Designing a Minibinder Against a Bacterial Cupin Domain Protein

The target was an (S)-ureidoglycine aminohydrolase cupin domain-containing protein from Gammaproteobacteria, or possibly a single domain of it.

Target sequence: MPVTIDKVVAFSHHPLAPTASEPPPERRFEGTPKQGTANYFTDSTRQLDAGFWESEPGKWHAVSERNEFCYILEGHVRIADEQGNSKDFRKGDAFMIPYGFKGTWQILEFTKKYYVIFVPESR

The binder was a helical miniprotein of 89 residues.

Starting sequence: MSLIFVEDLTDEDYEKVAEEFIKEHPESNVKDKKDIRDYLRIAKYMYASGEGQNISAYLKQNNWPLTEDDQVEILKIAEEVLERRRRRQ

The predicted pose of the binder on its target:
């Protein structure tokens, strides 16, 4: 069966409302940010997810068990490694968090992003 | 219940968990080991990322066959598999 235009997923105006969550308590350094995720697309192998994410200000420890593309729609993100070296990202910035990155995410202003996540199959 | 142990699961652990669950739970609608392995992989990366996503909501949105009871049992088996591996090492 052909894959037609009705299978093309538009991120803007997607009908799915974000589902609320928060970072696990044991990973939080600052705040208890309310976060929201709306996953718009998952491929048939379940290795690729794409969607929308938002978060209140906060800071938490993250181990990246995936490759993640991020595009910042609004807000301010600071990503730091375990040595304390960091990069800041704002509206219009795009970046990749590679598999294996270990460090912190800090949300300095309410932030919205699009993401594409790829989790390598390890078989 | 803390999910910190999921960070230490390996792909070999996933396979063992899937095998044991299917053997122990013939009444479950979950018959494909891939559904269980994928669940553990997703649980691991969601916990590790700290970005927070409701795993139950994610599964529902993607029509996974796992019930909440299945998820509880899978995680119980996963913890046991990890503990057995650690005793041998």
């Amino acid at each position: 069966m052909p894959v037609t235009i009705d299978k093309v997923v538009a991120f803007s105006h997607h009908p799915l409302a974000p589902t609320a969550s928060e970072p696990p308590p044991e990973r939080r350094f600052e705040g208890t940010p309310k976060q929201g995720t709306a996953n718009y697309f998952t491929d048939s192998t379940r290795q690729l997810d794409a969607g929308f994410w938002e978060s209140e200000p906060g800071k938490w420890h993250a181990v990246s068990e995936r490759n993640e593309f991020c595009y910042i729609l609004e807000g301010h993100v600071r990503i730091a490694d375990e040595q304390g070296n960091s990069k800041d990202f704002r509206k219009g910035d795009a970046f990749m968090i590679p598999y294996g990155f270990k460090g912190t995410w800090q949300i300095l202003e309410f932030t919205k992003k699009y993401y594409v996540i790829f989790v390598p199959e390890s078989r | 219940m803390s999910l910190i142990f999921v960070e230490d699961l390996t792909d070999e652990d996933y396979e063992k968990v899937a095998e044991e669950f299917i053997k122990e739970h013939p009444e479950s609608n979950v018959k494909d080991k891939k559904d269980i392995r994928d669940y553990l992989r997703i649980a691991k990366y969601m916990y590790a990322s700290g970005e927070g996503q409701n795993i139950s909501a994610y599964l529902k949105q993607n029509n996974w066959p796992l019930t909440e009871d299945d998820q509880v049992e899978i995680l119980k088996i996963a913890e046991e598999v990890l503990e057995r591996r650690r005793r041998r090492q």

The site spanned strands, loops and a short helical segment of the target. It mixed basic residues (Arg27, Arg46, Arg66, Lys113) and acidic ones (Glu26, Asp49, Glu65, Glu121) with the nonpolar surfaces of Trp53, Trp60, Val63 and Val119. The binder faced it mainly with helix 3, the following loop and helix 4.

All structures and outcomes described here came from computation, not experiment. Each mutant was made from, and compared with, the best design so far, called the parent.

1. Trp64 to Asn and Pro65 to Ala altered the binder loop after helix 4, where the tryptophan lay against target Arg46 and the proline grazed it. The mutant scored below the parent and could not be placed reliably on the target. Losing an aromatic face beside the arginine or the stiffness of the proline could have been responsible.

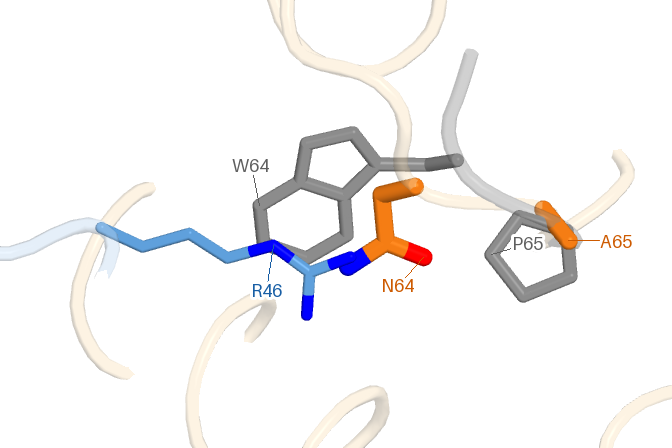
Trp64 to Asn and Pro65 to Ala, laid onto the parent's pose near target Arg46, with old side chains gray, new ones orange and target residues blue. In every panel, a dashed line is a polar contact in that particular model; the text goes by what most predictions agree on, which may be fewer bonds.

2. Glu51 to Asp and Asn54 to Met changed the loop after helix 3. Glu51 formed salt bridges with target Arg66 and Lys113 and rested against Trp53, while Asn54 brushed target Thr19, Ala20 and Ser21. The result was a predicted loss, with no dependable binding geometry. Aspartate may have been too short to reach its basic partners, although the methionine could also have contributed.

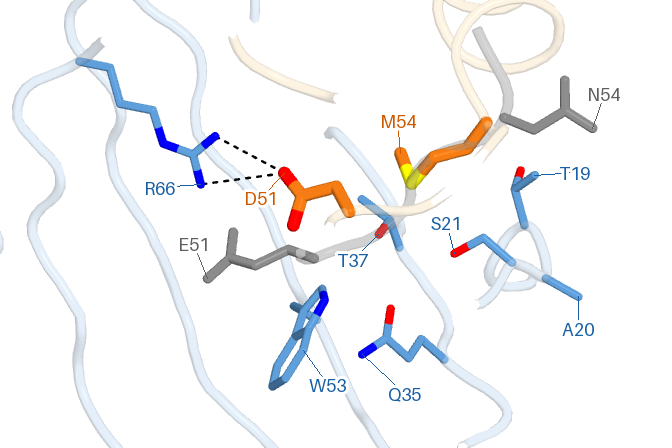
Glu51 to Asp and Asn54 to Met, with target Thr19, Ser21, Trp53 and Arg66.

3. Lys34 to Leu and Asp35 to Ser removed neighboring charges from helix 3. Lys34 hydrogen-bonded to the backbone of target Thr45 and sat near the like-charged Arg46, with which binder Asp35 formed a salt bridge. This mutant scored below the parent, and its placement was uncertain. Any relief of repulsion apparently failed to offset the polar contacts given up.

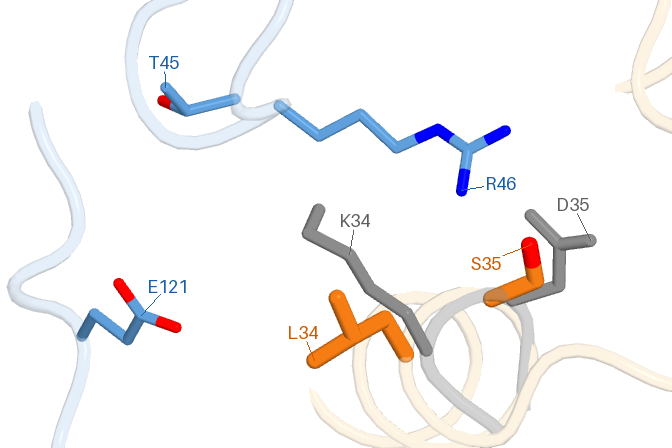
Lys34 to Leu and Asp35 to Ser, laid onto the parent's pose near target Thr45, Arg46 and Glu121.

4. Asp35 to Ser was then made alone, replacing the carboxylate paired with target Arg46. It gave a predicted loss and again left the complex poorly defined. This mutation was thus harmful by itself, probably because a short, neutral side chain could not replace the salt bridge.

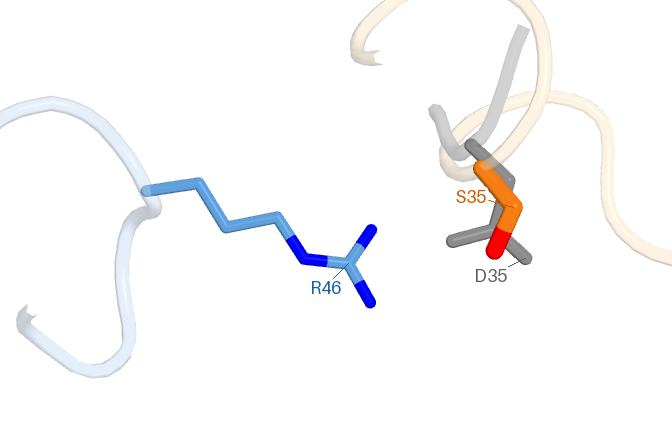
Asp35 to Ser, with target Arg46.

5. Ala48 to Arg enlarged a residue near the end of helix 3 that touched target Val63 and shared a backbone hydrogen bond with it. The mutant scored about level with the parent and was not kept. Arginine preserved those contacts and added a salt bridge to target Glu65, but approached the positive Arg27. That repulsion, with contacts lost at target Ser122 and Thr45, may have cancelled the benefit.

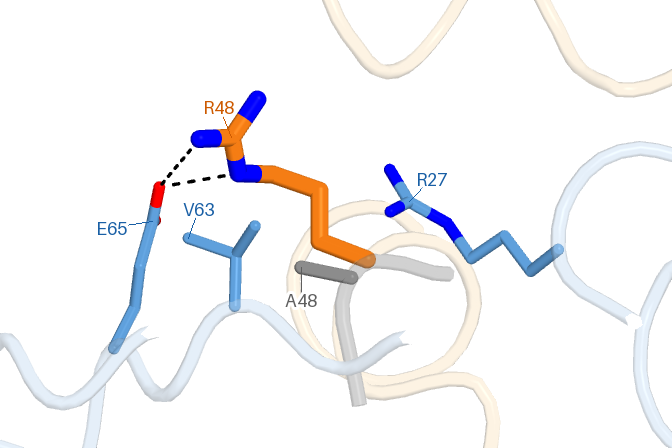
Ala48 to Arg, with target Arg27, Val63 and Glu65.

6. His25 to Phe changed a binder loop residue that had no lasting contact with the target. The mutant scored above the parent and replaced it. Phenylalanine also stayed clear of the target, and the hydrogen bond from binder Lys34 to target Thr45 disappeared, so the contacts did not explain the gain. Better packing within the binder was one possibility.

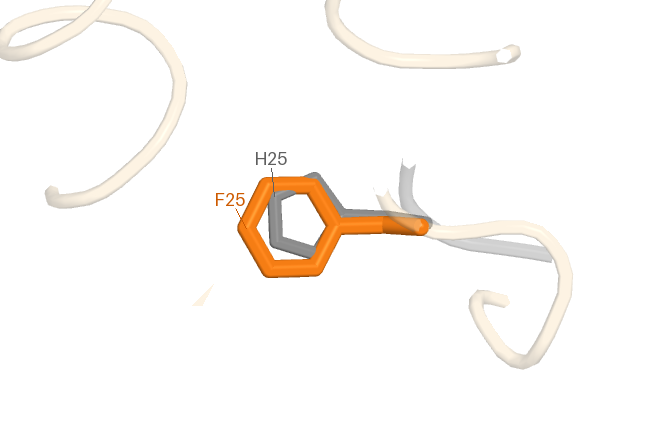
His25 to Phe, with no target residue near enough to be drawn.

7. Ile42 to Val trimmed a helix 3 side chain that only skimmed target Arg46. A predicted loss followed. Valine made no persistent target contact, and hydrogen bonds were lost between binder Arg41 and target Arg46 and between binder Gly52 and target Gln35. The larger isoleucine may have helped hold other interface residues in position.

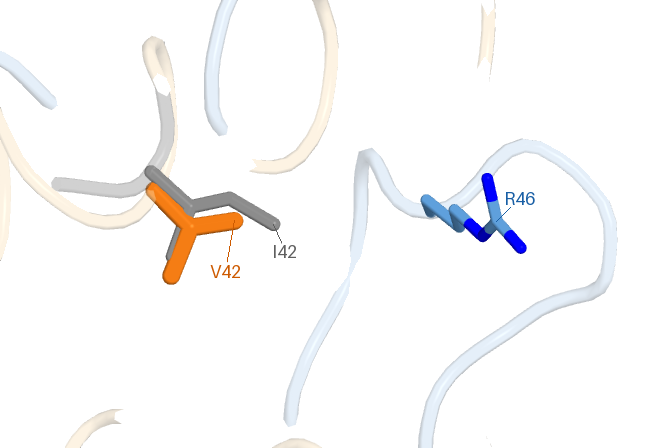
Ile42 to Val, with target Arg46.

8. Tyr45 to Phe and Tyr47 to Arg were combined in helix 3. Tyr45 hydrogen-bonded to target Asp49 and lay among Glu65, Arg66, Ile117 and Val119, while Tyr47 covered target Pro24, Glu26 and Arg27 and hydrogen-bonded to Glu26. The pair scored below the parent. Phenylalanine retained only Glu65 and Val119, and arginine formed a salt bridge with Glu26 but lost Arg27. Either reduction in contact could have accounted for the result.

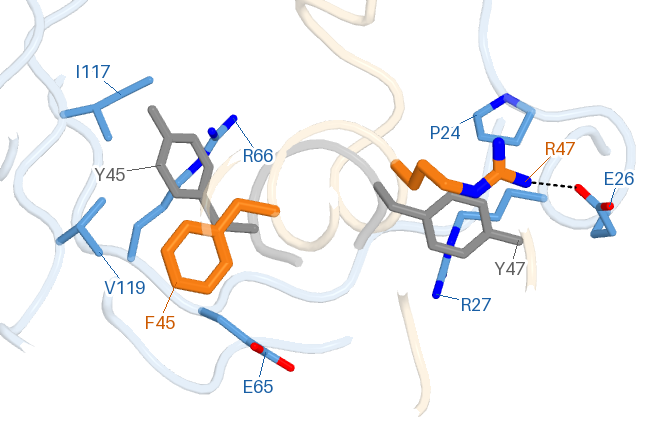
Tyr45 to Phe and Tyr47 to Arg, with target Pro24, Glu26, Arg27, Glu65 and Val119.

9. Glu7 to Gln in helix 1 and Asp35 to Glu in helix 3 altered salt bridges to target Arg27 and Arg46, respectively. The outcome was a predicted loss. Glutamine still hydrogen-bonded to Arg27, and glutamate still paired with Arg46. The missing charge at binder position 7 or the longer, more flexible acid at position 35 might have been the cause.

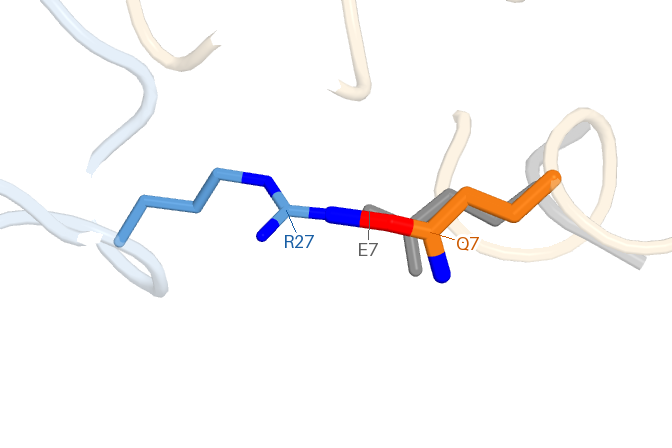
Glu7 to Gln, with target Arg27.

10. Asp11 to Gln in helix 2 accompanied Gly52 to Ile in the loop after helix 3. Asp11 hydrogen-bonded to target Ser122 and touched Arg123, and the Gly52 backbone bonded to target Ser21 and Gln35. The mutant scored below the parent. Glutamine merely rested against Ser122, and isoleucine held no stable contact. A branched side chain may have prevented a loop shape open to glycine, though its effect was not isolated.

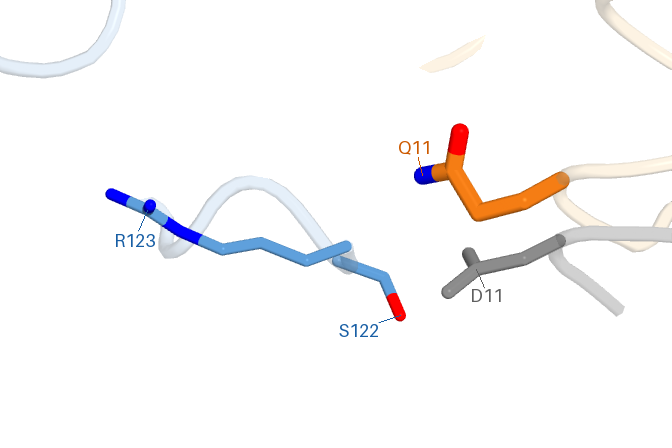
Asp11 to Gln, with target Ser122 and Arg123.

11. Glu7 to Leu and Tyr45 to Gln replaced the acid paired with target Arg27 and the tyrosine bonded to target Asp49. Together they produced a large predicted gain, and both passed into the new parent. Leucine had no regular target contact, while glutamine stayed against target Glu65 and Val119 and hydrogen-bonded to Arg66. Binder Lys34 gained a salt bridge to target Glu121, and the binder's Ala48 backbone bonded to target Arg27. A slim amide may have suited this charged patch better than a ring, but neither mutation could be credited alone.

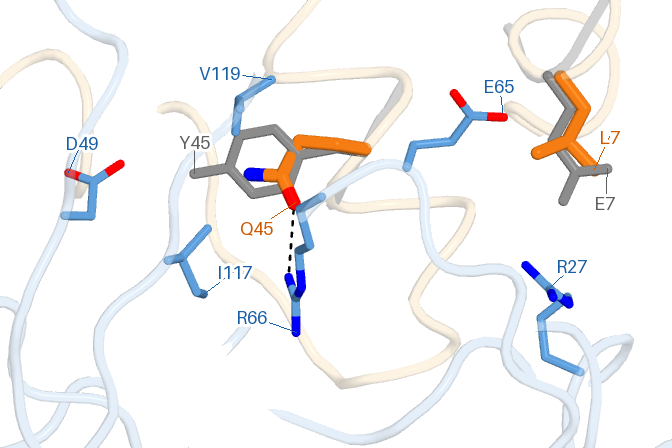
Tyr45 to Gln and Glu7 to Leu, with target Arg27, Asp49, Glu65, Arg66 and Val119.

12. Asp35 to Gln put a neutral amide in place of the helix 3 acid that engaged target Arg46. The mutant scored far below the parent, and no trustworthy arrangement of the complex emerged. As with serine, the ability to hydrogen-bond seemed a poor substitute for negative charge.

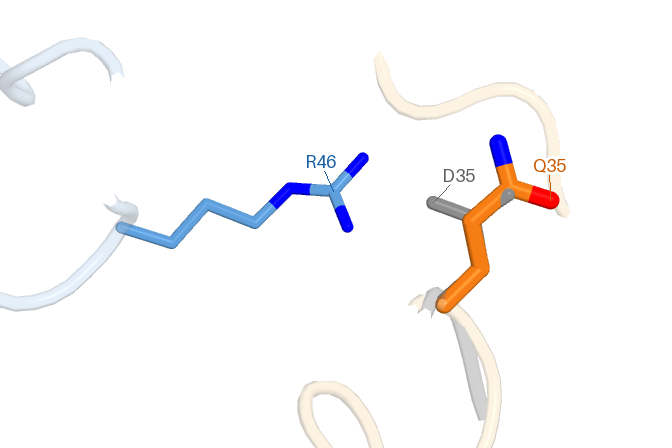
Asp35 to Gln, laid onto the parent's pose near target Arg46.

13. Ser49 to Leu changed the end of helix 3, where the binder backbone hydrogen-bonded to target Trp60. The predicted loss was large, and the binder's position became uncertain. Since leucine could in principle make the same backbone bond, its nonpolar bulk probably fitted poorly near target Arg66 and Glu68.

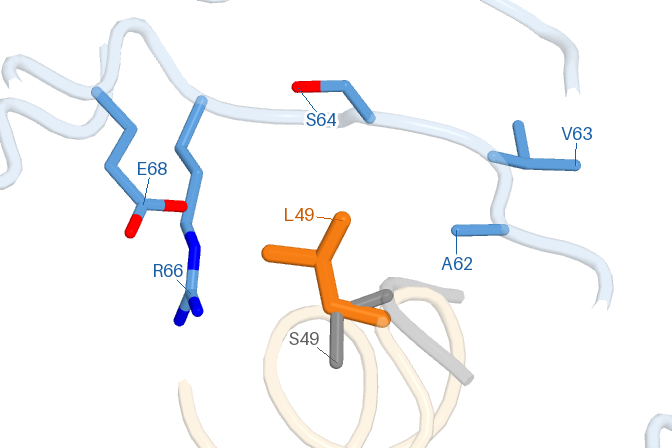
Ser49 to Leu, with target Ala62, Val63, Ser64, Arg66 and Glu68.

14. Tyr47 to Arg was paired with Gln61 to Glu in helix 4. The tyrosine contacted target Pro24, Glu26 and Arg27, and the glutamine hydrogen-bonded to the backbone of target Asn39. This combination scored far below the parent. Arginine was left with a salt bridge to Glu26, and glutamate made only glancing contact with target Thr19 and Asn39. Both mutants carrying Arg47 lost ground, suggesting that the ring mattered, although each had a second mutation.

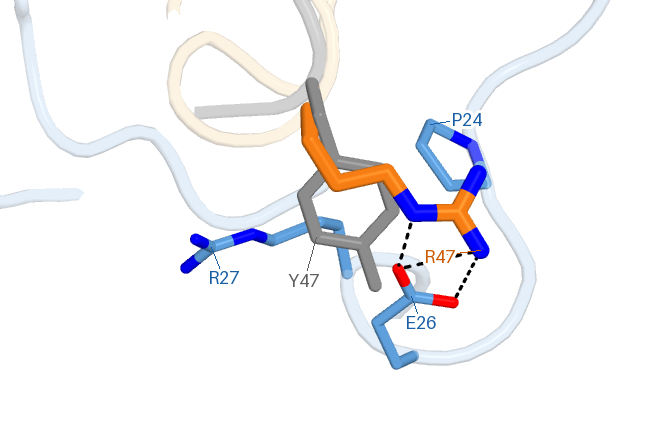
Tyr47 to Arg, with target Pro24, Glu26 and Arg27.

15. Ala48 to Val and Glu51 to Arg were introduced together. Ala48 nestled against target Val63 and Glu65, while Glu51 lay on target Trp53 and Trp60 and paired with Arg66 and Lys113. A large predicted loss resulted, with no convincing placement. Reversing a charge beside basic residues was a likely cause, and the branched valine may have added crowding.

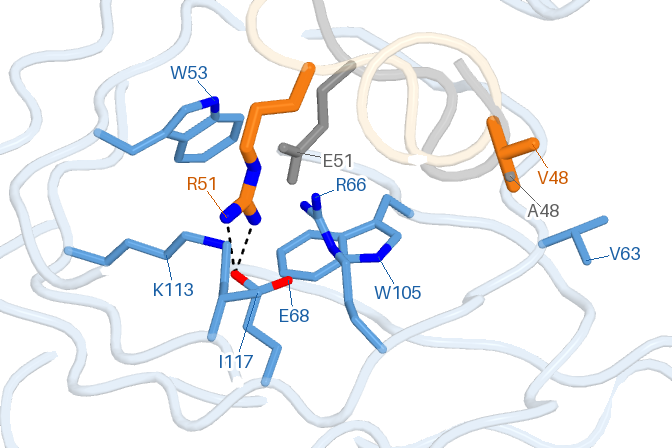
Glu51 to Arg and Ala48 to Val, with target Trp53, Val63, Arg66 and Lys113.

16. Glu27 to Lys changed a binder loop residue with no sustained target contact, and Ala48 to Gly removed the methyl group beside target Val63 and Glu65. The mutant scored above the parent, and both mutations were carried forward. Lys27 remained off the interface. Glycine kept the backbone hydrogen bonds to target Arg27 and Val63, and binder Lys44 gained a salt bridge to target Glu65. Glycine may have eased the approach of the helix, though the charge reversal could also have helped.

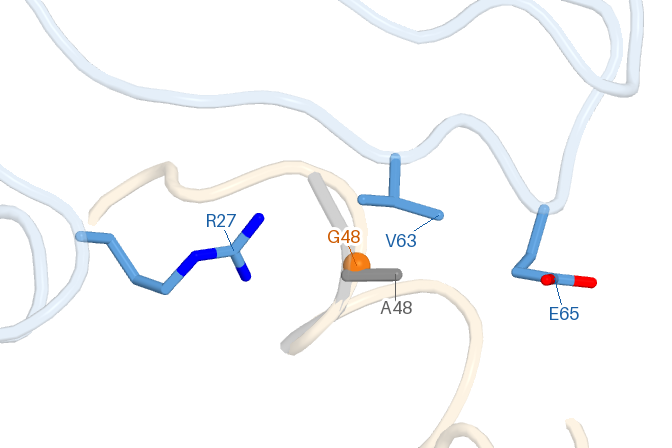
Ala48 to Gly, with target Arg27, Val63 and Glu65.

17. Gly48 to Ser restored a side chain where only the binder backbone had engaged target Arg27 and Val63. This brought a predicted loss. Serine kept those bonds, added another to the Val63 backbone and touched target Glu65, but binder Lys34 and Arg41 lost their bonds to target Glu121 and Val119, respectively. The local contacts perhaps came at the cost of shifting helix 3. Size alone was an unlikely explanation, since arginine had earlier matched alanine here.

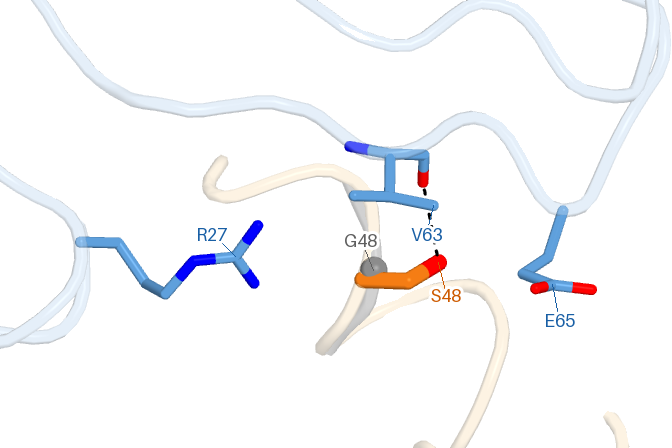
Gly48 to Ser, with target Arg27, Val63 and Glu65.

18. Asp35 to Gln was repeated in the current parent, where the aspartate still paired with target Arg46. Once more the mutant scored far below its parent. Glutamine found no lasting partner, and binder Asp38 also lost its packing and salt bridge with the arginine. Asp35 therefore seemed to hold target Arg46 where the neighboring acid could reach it.

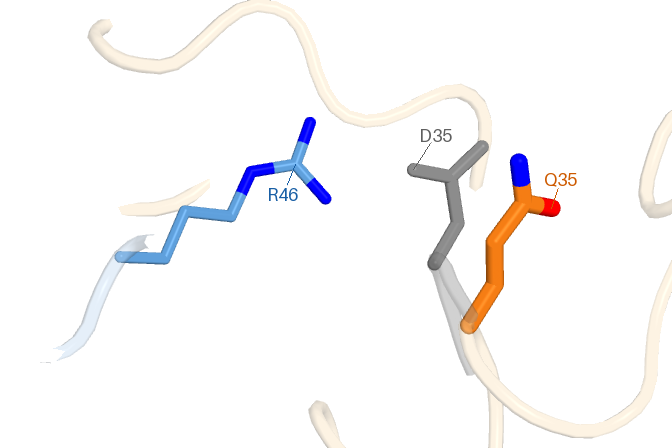
Asp35 to Gln, with target Arg46.

The best design was mutant 16, which scored far above the starting binder and had a confidently predicted interface. It carried Glu7 to Leu, His25 to Phe, Glu27 to Lys, Tyr45 to Gln and Ala48 to Gly.

Final sequence: MSLIFVLDLTDEDYEKVAEEFIKEFPKSNVKDKKDIRDYLRIAKQMYGSGEGQNISAYLKQNNWPLTEDDQVEILKIAEEVLERRRRRQ

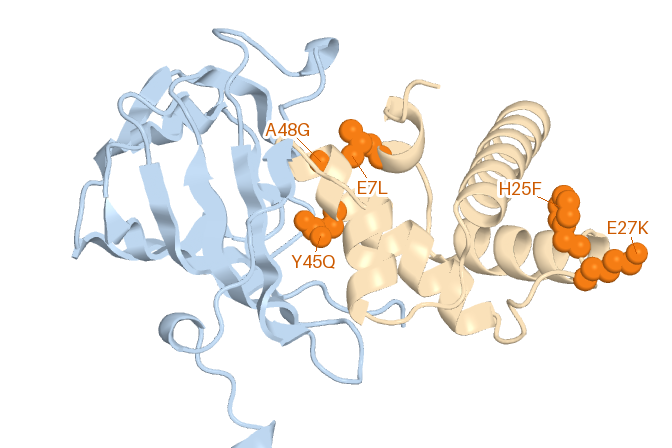
The final complex, with the target pale blue, the binder pale orange and side chains that differ from the start as orange spheres.

The predictions favored a binder that met the target's basic residues with well-placed acids. The clearest case was Asp35, which worked alongside Asp38 at target Arg46. Paired mutations also supported Glu51, facing target Arg66 and Lys113. Along helix 3, the preferred residues were isoleucine at 42, glycine at 48 and a small serine at 49, the last two bonding through their backbones. Less directly, the predictions favored a polar Gln45, a flexible Gly52, and aromatic rings at Tyr47 and Trp64 against target Arg27 and Arg46. Away from the interface, Phe25 helped by itself, whereas Leu7 and Lys27 were tested only in pairs. The changes to avoid were neutralizing Asp35, trimming Ile42, putting bulk at Ser49 and, probably, shortening Glu51 or reversing its charge. An extra hydrogen bond or salt bridge did not ensure a predicted gain when contacts elsewhere were lost.